# Side-chain edits in a nanobody directed at a bacterial Rieske protein

The binder, a 118-residue nanobody (VHH), covered a surface of short strands and adjoining loops on a bacterial Rieske (2Fe-2S) protein, where charged, polar and hydrophobic side chains lay close together. All structures and binding outcomes described here were computed, and none was measured.

Target sequence: MAAKAGELPPNSGKIFAFEGKPAIVLRTPEGEVRAFTAVCTHLACTVQYRADLQHIWCACHDGHYDLHGQVLSGPPPRPLVEYKVTLKGEDVIVSRA

Starting binder sequence: QVKLEESGGGLVQAGGSLRLSCAASGRTFSITVTGWFRQTPGKERELVAAIILSSGYTHYADSVKGRFTISRDNAKSTVYLQMNSLKPEDTAVYYCAALTRGGEWDYWGPGTQVTVSS

Computed backbone of the complex, before any changes:
């Protein structure tokens, strides 16, 4: 379980542990819930959600990803791996796609 | 260590246009994103547009999409906000701000008043 549904208002994101590594679960401004690895594809720093810019940011070398995990800017060489999201009652469940 | 100066504000009729400029000086290589915020009295500053300086990727608040365009000229260390189809609700003090690797909007200009008359 990555989060409770009530812990993810629109335009927010949360870091959780998935299979021993950081993962991010987010709800877009439009309300869609998505999940990705939180391991930046450049040098493995942990990314974070930026509500002000409405995208995913790696602070270590200023990597920017969109809400589909695609690289917008900076040194990351490839997209964030996306995980499957299943809503089970109030639980947000993340698994490999 | 970074100084930001806005220009281009003023009074304009509804439906009109203004172009704001944000000139950066000092350690401009440290800036990763430049944004335009606006603030009306009694409200929090809101981000209206931002541009990632390295790639040119842009972000806009819903309230200004299709009317405002942010752009940059990295050689001049200057970012622009073209504001078209202005509405009275766009009346605000507009601030240029810089985001650096620390992830905070650490540098702010003094602000420029934009007033849109009906």

Numbering is sequential along each chain and follows no antibody scheme. Edits always refer to the binder, and target residues are identified as such. Each design was built on the current lead, the best design up to that point, and compared with it.

1. As a result of S55A+Y57F+G103S, predicted affinity decreased. In CDR2, S55 had hydrogen-bonded to target S73 and Y57 had rested on target L72, while the backbone of G103 in CDR3 had bonded to target R50. The variant had no reliable pose. Alanine cannot form serine's side-chain hydrogen bond, a plausible cost, although the edits were not separated.

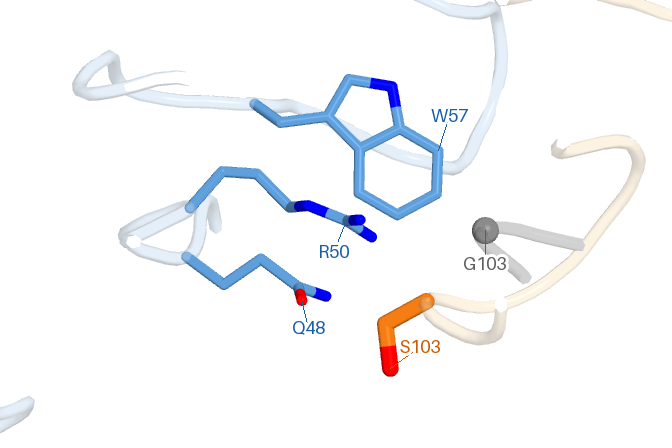
G103S near target Q48, R50 and W57, with the old side chain in gray, the new one in orange and target residues in blue. The close-ups each come from a single predicted structure, whose polar contacts are dashed; the text counts only contacts that most of the models share.

2. When V33Q was applied, predicted binding weakened. V33 in CDR1 had only grazed target H64, and the variant could not be placed with confidence. So slight a contact did not explain the loss, though a longer, polar side chain may have fitted the loop poorly.

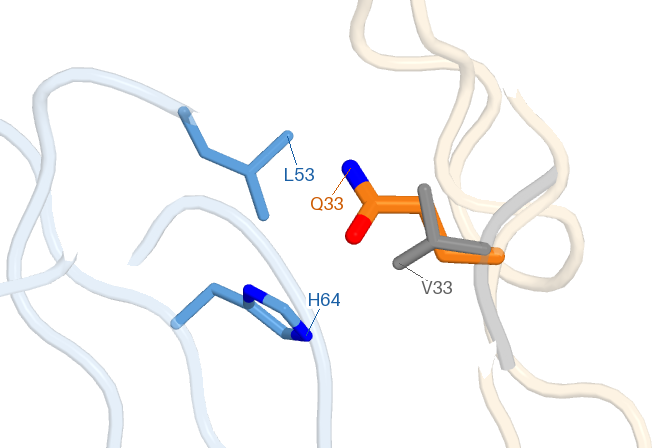
V33Q laid onto the earlier design's pose, with target L53 and H64.

3. The I52F+Y57S+R101G variant was predicted to associate less readily than the current lead. I52 in CDR2 had packed against target H64 and S73, Y57 had covered target L72, and R101 in CDR3 had brushed target W57 and A59. No dependable complex emerged. Crowding at position 52 and loss of the ring at 57 were both possible causes.

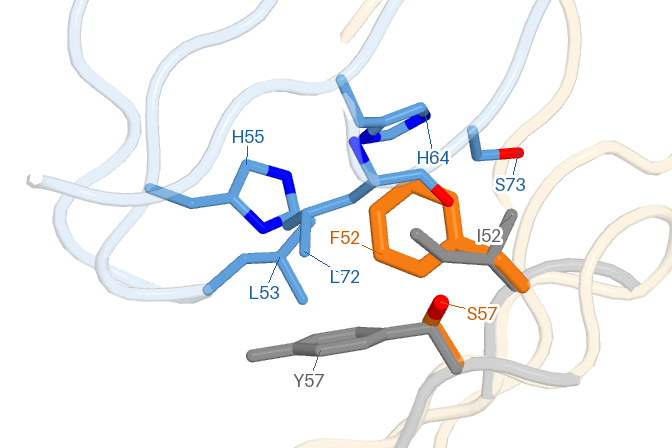
I52F+Y57S laid onto the earlier design's pose, with target L53, H55, H64, L72 and S73.

4. Following S54Y+L99P, predicted binding was reduced, and the pose became uncertain. S54 in CDR2 had hydrogen-bonded to target S73, and L99 in CDR3 had lain against target R50. Tyrosine is far bulkier than serine and proline constrains the backbone, so either loop could have been disturbed.

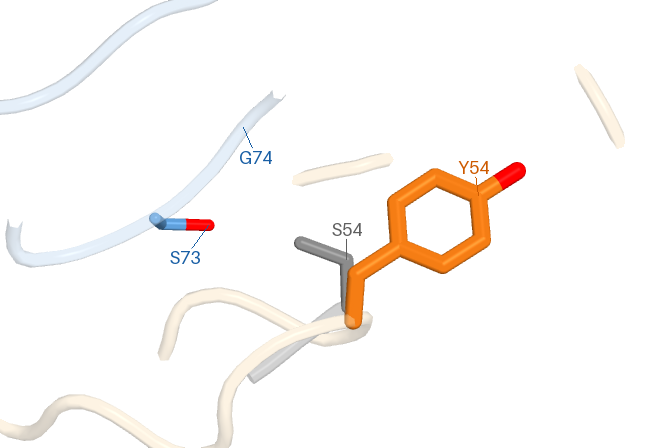
S54Y laid onto the earlier design's pose, with target S73 and G74.

5. Relative to the current lead, V33N+I52N+W105Y gave a poorer predicted binder, with no trustworthy pose. Besides changing the lightly engaged V33, it put a polar amide where I52 had packed on target H64 and S73. It also removed the CDR3 indole that had hydrogen-bonded to target D52. Any of these changes could have contributed.

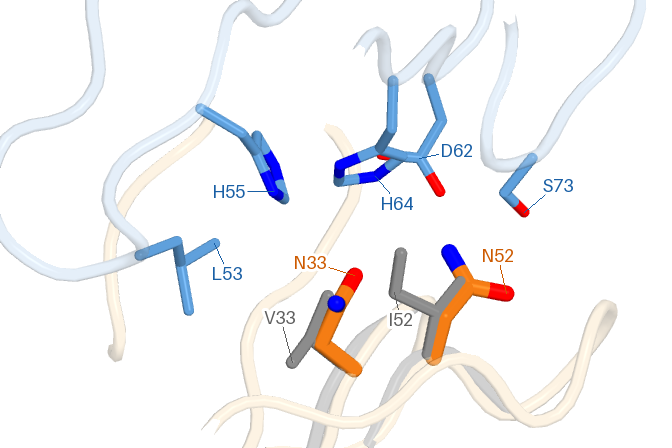
I52N+V33N laid onto the earlier design's pose, with target L53, H55, D62, H64 and S73.

6. With V33I+T34M in CDR1, computed affinity fell and the binder's placement was unresolved. V33 had been at the edge of target H64, and T34 had made no consistent contact with the target. The contacts offered no explanation.

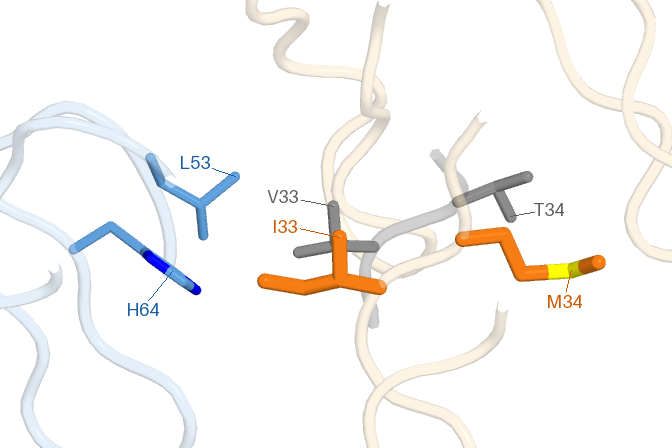
V33I+T34M near target L53 and H64.

7. Once H59L+R101D+W105N was introduced, modelled binding weakened. H59 in CDR2 had packed against target L53 and Q54, R101 had skimmed target W57 and A59, and W105 had bonded to target D52. No credible pose was obtained. The loss of both rings and the charge reversal could not be weighed separately, and the starting design remained the lead.

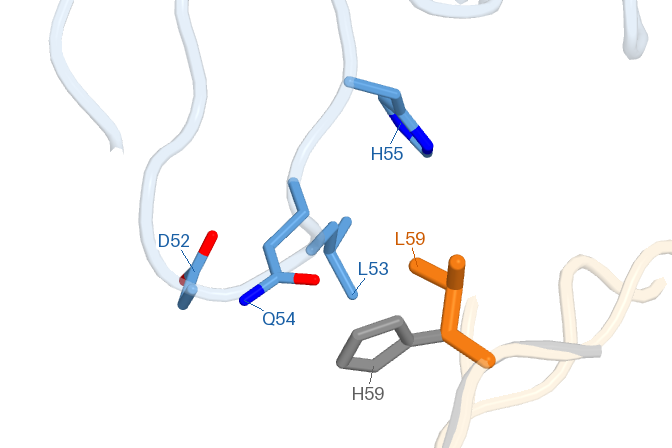
H59L laid onto the earlier design's pose, with target D52, L53, Q54 and H55.

8. The A50Y variant was predicted to associate far more readily than the current lead. Alanine at this CDR2 position had scarcely reached target L53. Tyrosine packed against target L53 and H55 and hydrogen-bonded to both the L53 backbone and H55. Binder L99 shifted from target R50 to L53, a contact that binder H59 gave up. The ring apparently filled unused space while its hydroxyl found polar partners. A50Y was carried forward.

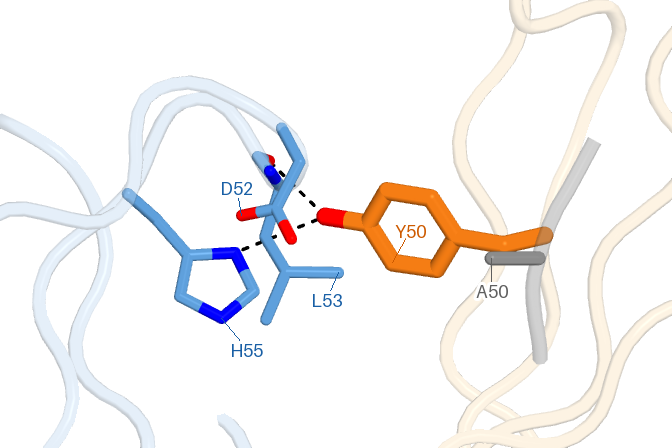
A50Y near target D52, L53 and H55.

9. Following S54R+Y57H, predicted binding was enhanced. R54 gave up the serine's hydrogen bond to target S73 and lay loosely along target H61, S73, G74 and P75. H57 kept a ring against target L72, and binder R101 gained packing on target H61. Broader coverage of these loops may have outweighed the lost bond, but neither edit was tested alone. Both entered the lead.

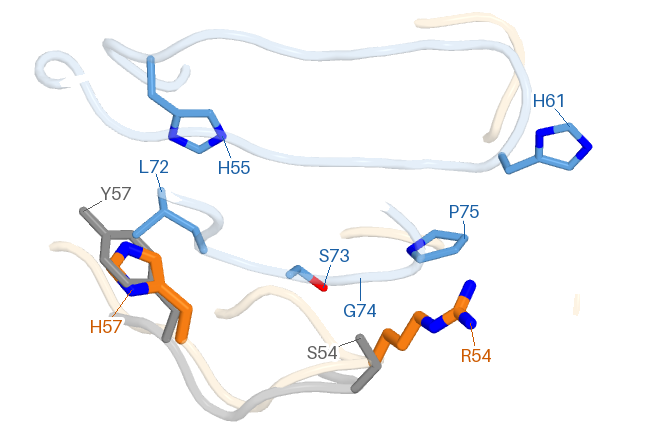
S54R+Y57H near target H55, H61, L72, S73, G74 and P75.

10. Relative to the current lead, I52F+L99E made a far poorer predicted binder that lacked a reliable pose. I52 had sat against target H64 and S73, and L99 against target L53. Phenylalanine may have been too large for the first site, and glutamate replaced a hydrophobic partner with a charge at the second.

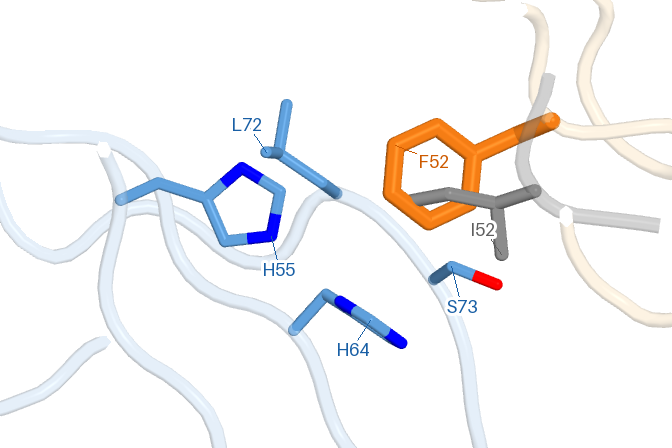
I52F near target H55, H64, L72 and S73.

11. As a result of V33I+H57Y+L99E, predicted affinity dropped sharply. I33 packed on target L53, which valine had only grazed, and Y57 retained the contact with target L72. E99 left L53 for a salt bridge with target R50, which also brought it near the like charge of target D52. Binder R101 lost its packing on target H61, and binder G103 its backbone bond to R50. The salt bridge seemingly did not repay these costs.

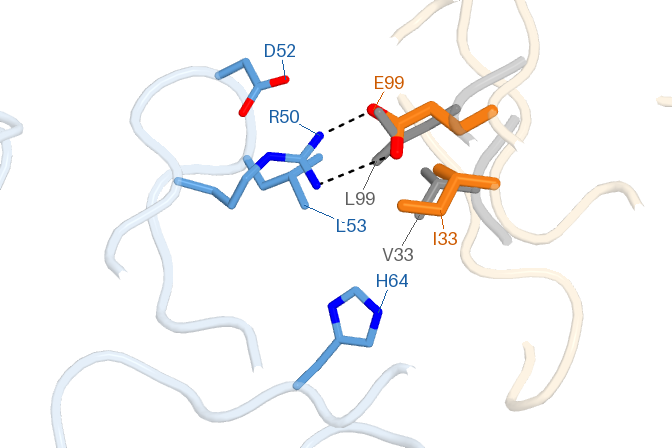
L99E+V33I near target R50, D52, L53 and H64.

12. When L99E was applied alone, predicted binding weakened greatly and no pose was secure. This edit was therefore sufficient for a large loss in this lead. A likely reason was that leucine's packing on target L53 was traded for a carboxylate in a partly acidic neighborhood.

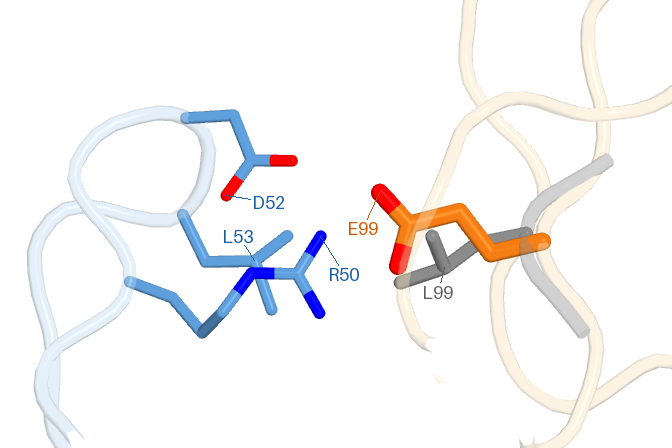
L99E laid onto the earlier design's pose, with target R50, D52 and L53.

13. The V33W+H57W variant was predicted to associate far less readily than the current lead. V33 had lightly touched target L53 and H64, and H57 had packed on target L72. The complex could not be modelled with confidence, perhaps because tryptophan was too bulky at one or both sites.

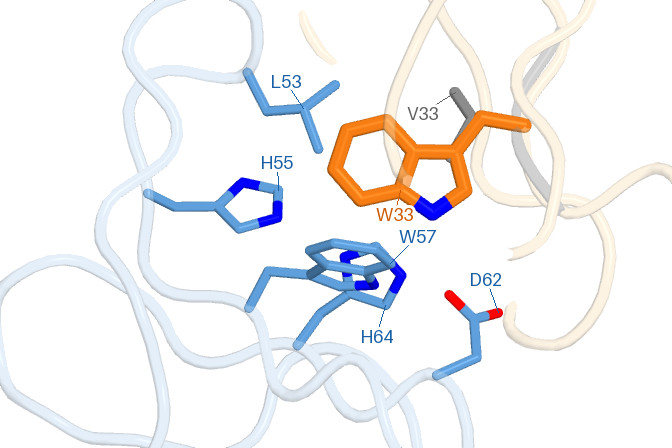
V33W laid onto the earlier design's pose, with target L53, H55, W57, D62 and H64.

14. Following S55D+R101K+G103Y, predicted binding was greatly reduced, and the pose was again in doubt. S55 had bonded to and packed on target S73. R101 had bonded to the backbone of target C60 and packed on target H61, and the G103 backbone had bonded to target R50. Lysine keeps arginine's charge but not its hydrogen-bonding geometry, while the other edits added charge or bulk. Their separate effects were unknown.

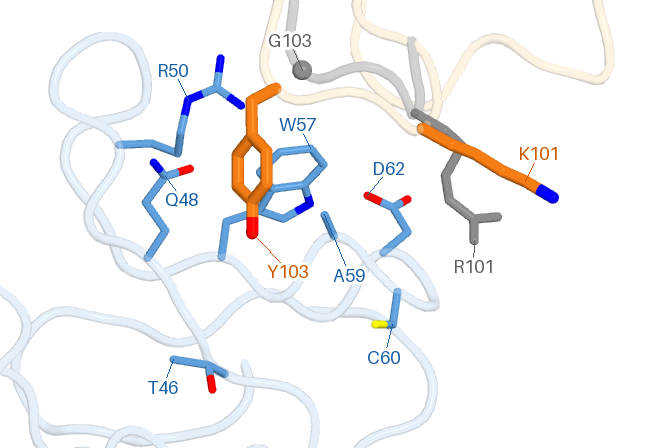
G103Y+R101K near target T46, Q48, R50, W57, A59, C60 and D62.

15. Relative to the current lead, H57Y+L99E+G103K made a far better predicted binder. Y57 stayed on target L72. E99 exchanged packing on target L53 for a salt bridge with target R50, despite nearby target D52 and D62. K103 lost glycine's backbone bond to R50 and only brushed target W57. However, binder E104 now hydrogen-bonded to target Q48 and packed on R50, and framework L47 packed on target D52.

This design differed from design 11 only in having K103 and retaining V33. Lysine may have offset the local negative charge or reshaped CDR3 so that E104 could engage, but its role was not isolated. All three edits were carried forward.

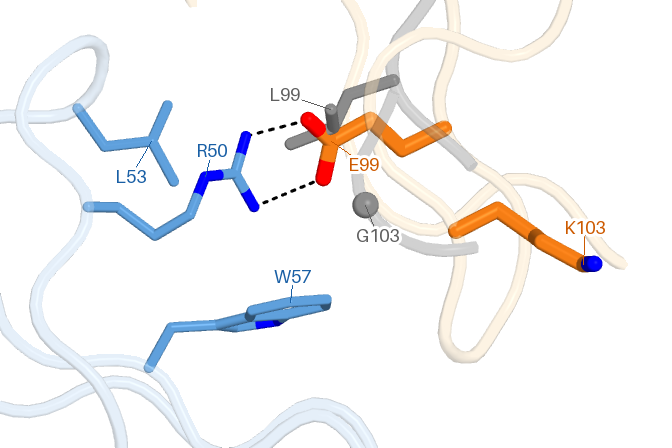
L99E+G103K near target R50, L53 and W57.

16. With Y50A+E99P, computed affinity fell steeply and no convincing pose remained. The edits removed the tyrosine's packing and hydrogen bonds at target L53 and H55, along with the glutamate's salt bridge to target R50. Proline may also have distorted CDR3.

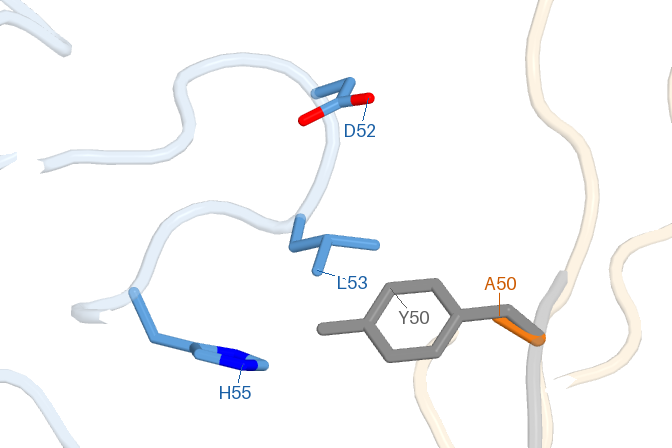
Y50A laid onto the earlier design's pose, with target D52, L53 and H55.

17. When Y50A was applied alone, predicted binding weakened, though less than in design 16, suggesting that E99P had added to that loss. Alanine made only marginal contact with target L53. Binder H59 took up packing and a backbone hydrogen bond there, and Y57 reached target H55. Meanwhile, R54 lost its packing on target G74, and S55 its bond to the target L72 backbone. The neighbors apparently replaced the tyrosine only in part, and Y50 was retained.

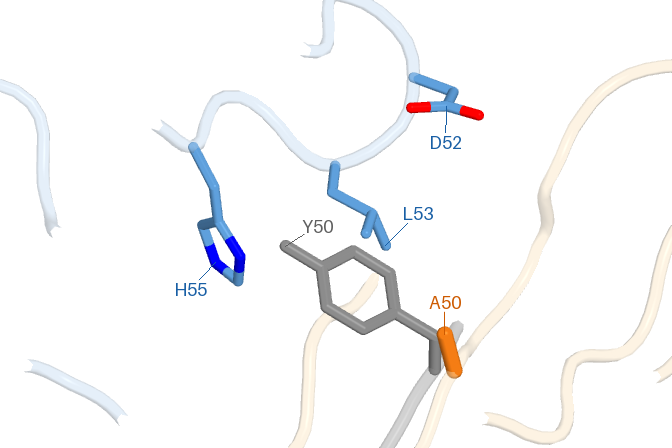
Y50A near target D52, L53 and H55.

Design 15 was the best overall, with a confidently modelled interface and far better predicted binding than the start. It carried A50Y+S54R+L99E+G103K, with position 57 returned to tyrosine.

Final binder sequence: QVKLEESGGGLVQAGGSLRLSCAASGRTFSITVTGWFRQTPGKERELVAYIILRSGYTHYADSVKGRFTISRDNAKSTVYLQMNSLKPEDTAVYYCAAETRGKEWDYWGPGTQVTVSS

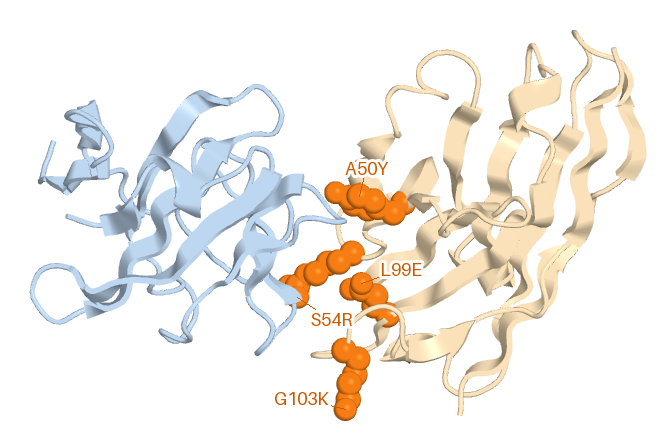
The whole final complex, with the target in pale blue, the binder in pale orange and side chains that differ from the start as orange spheres.

Against this target, the predictions most clearly favored tyrosine at binder position 50, packing and hydrogen-bonding at target L53 and H55. The rest of the favored CDR2 had a branched hydrophobic residue at 52 against target H64 and S73, arginine at 54 along target G74 and P75, a small hydroxyl at 55 for target S73, and tyrosine or histidine at 57 on target L72. In CDR3, R101 bonded to the target C60 backbone, W105 bonded to target D52, and E99 and E104 paired with target R50. Support for these residues came mostly from contacts and combined edits.

The predictions favored glutamate at 99 only in the design that also carried K103, and argued against adding it alone. They also disfavored alanine at 50 and every design that replaced V33, I52, S55, R101 or W105 or placed proline at 99, although of those latter changes only V33Q was tested singly.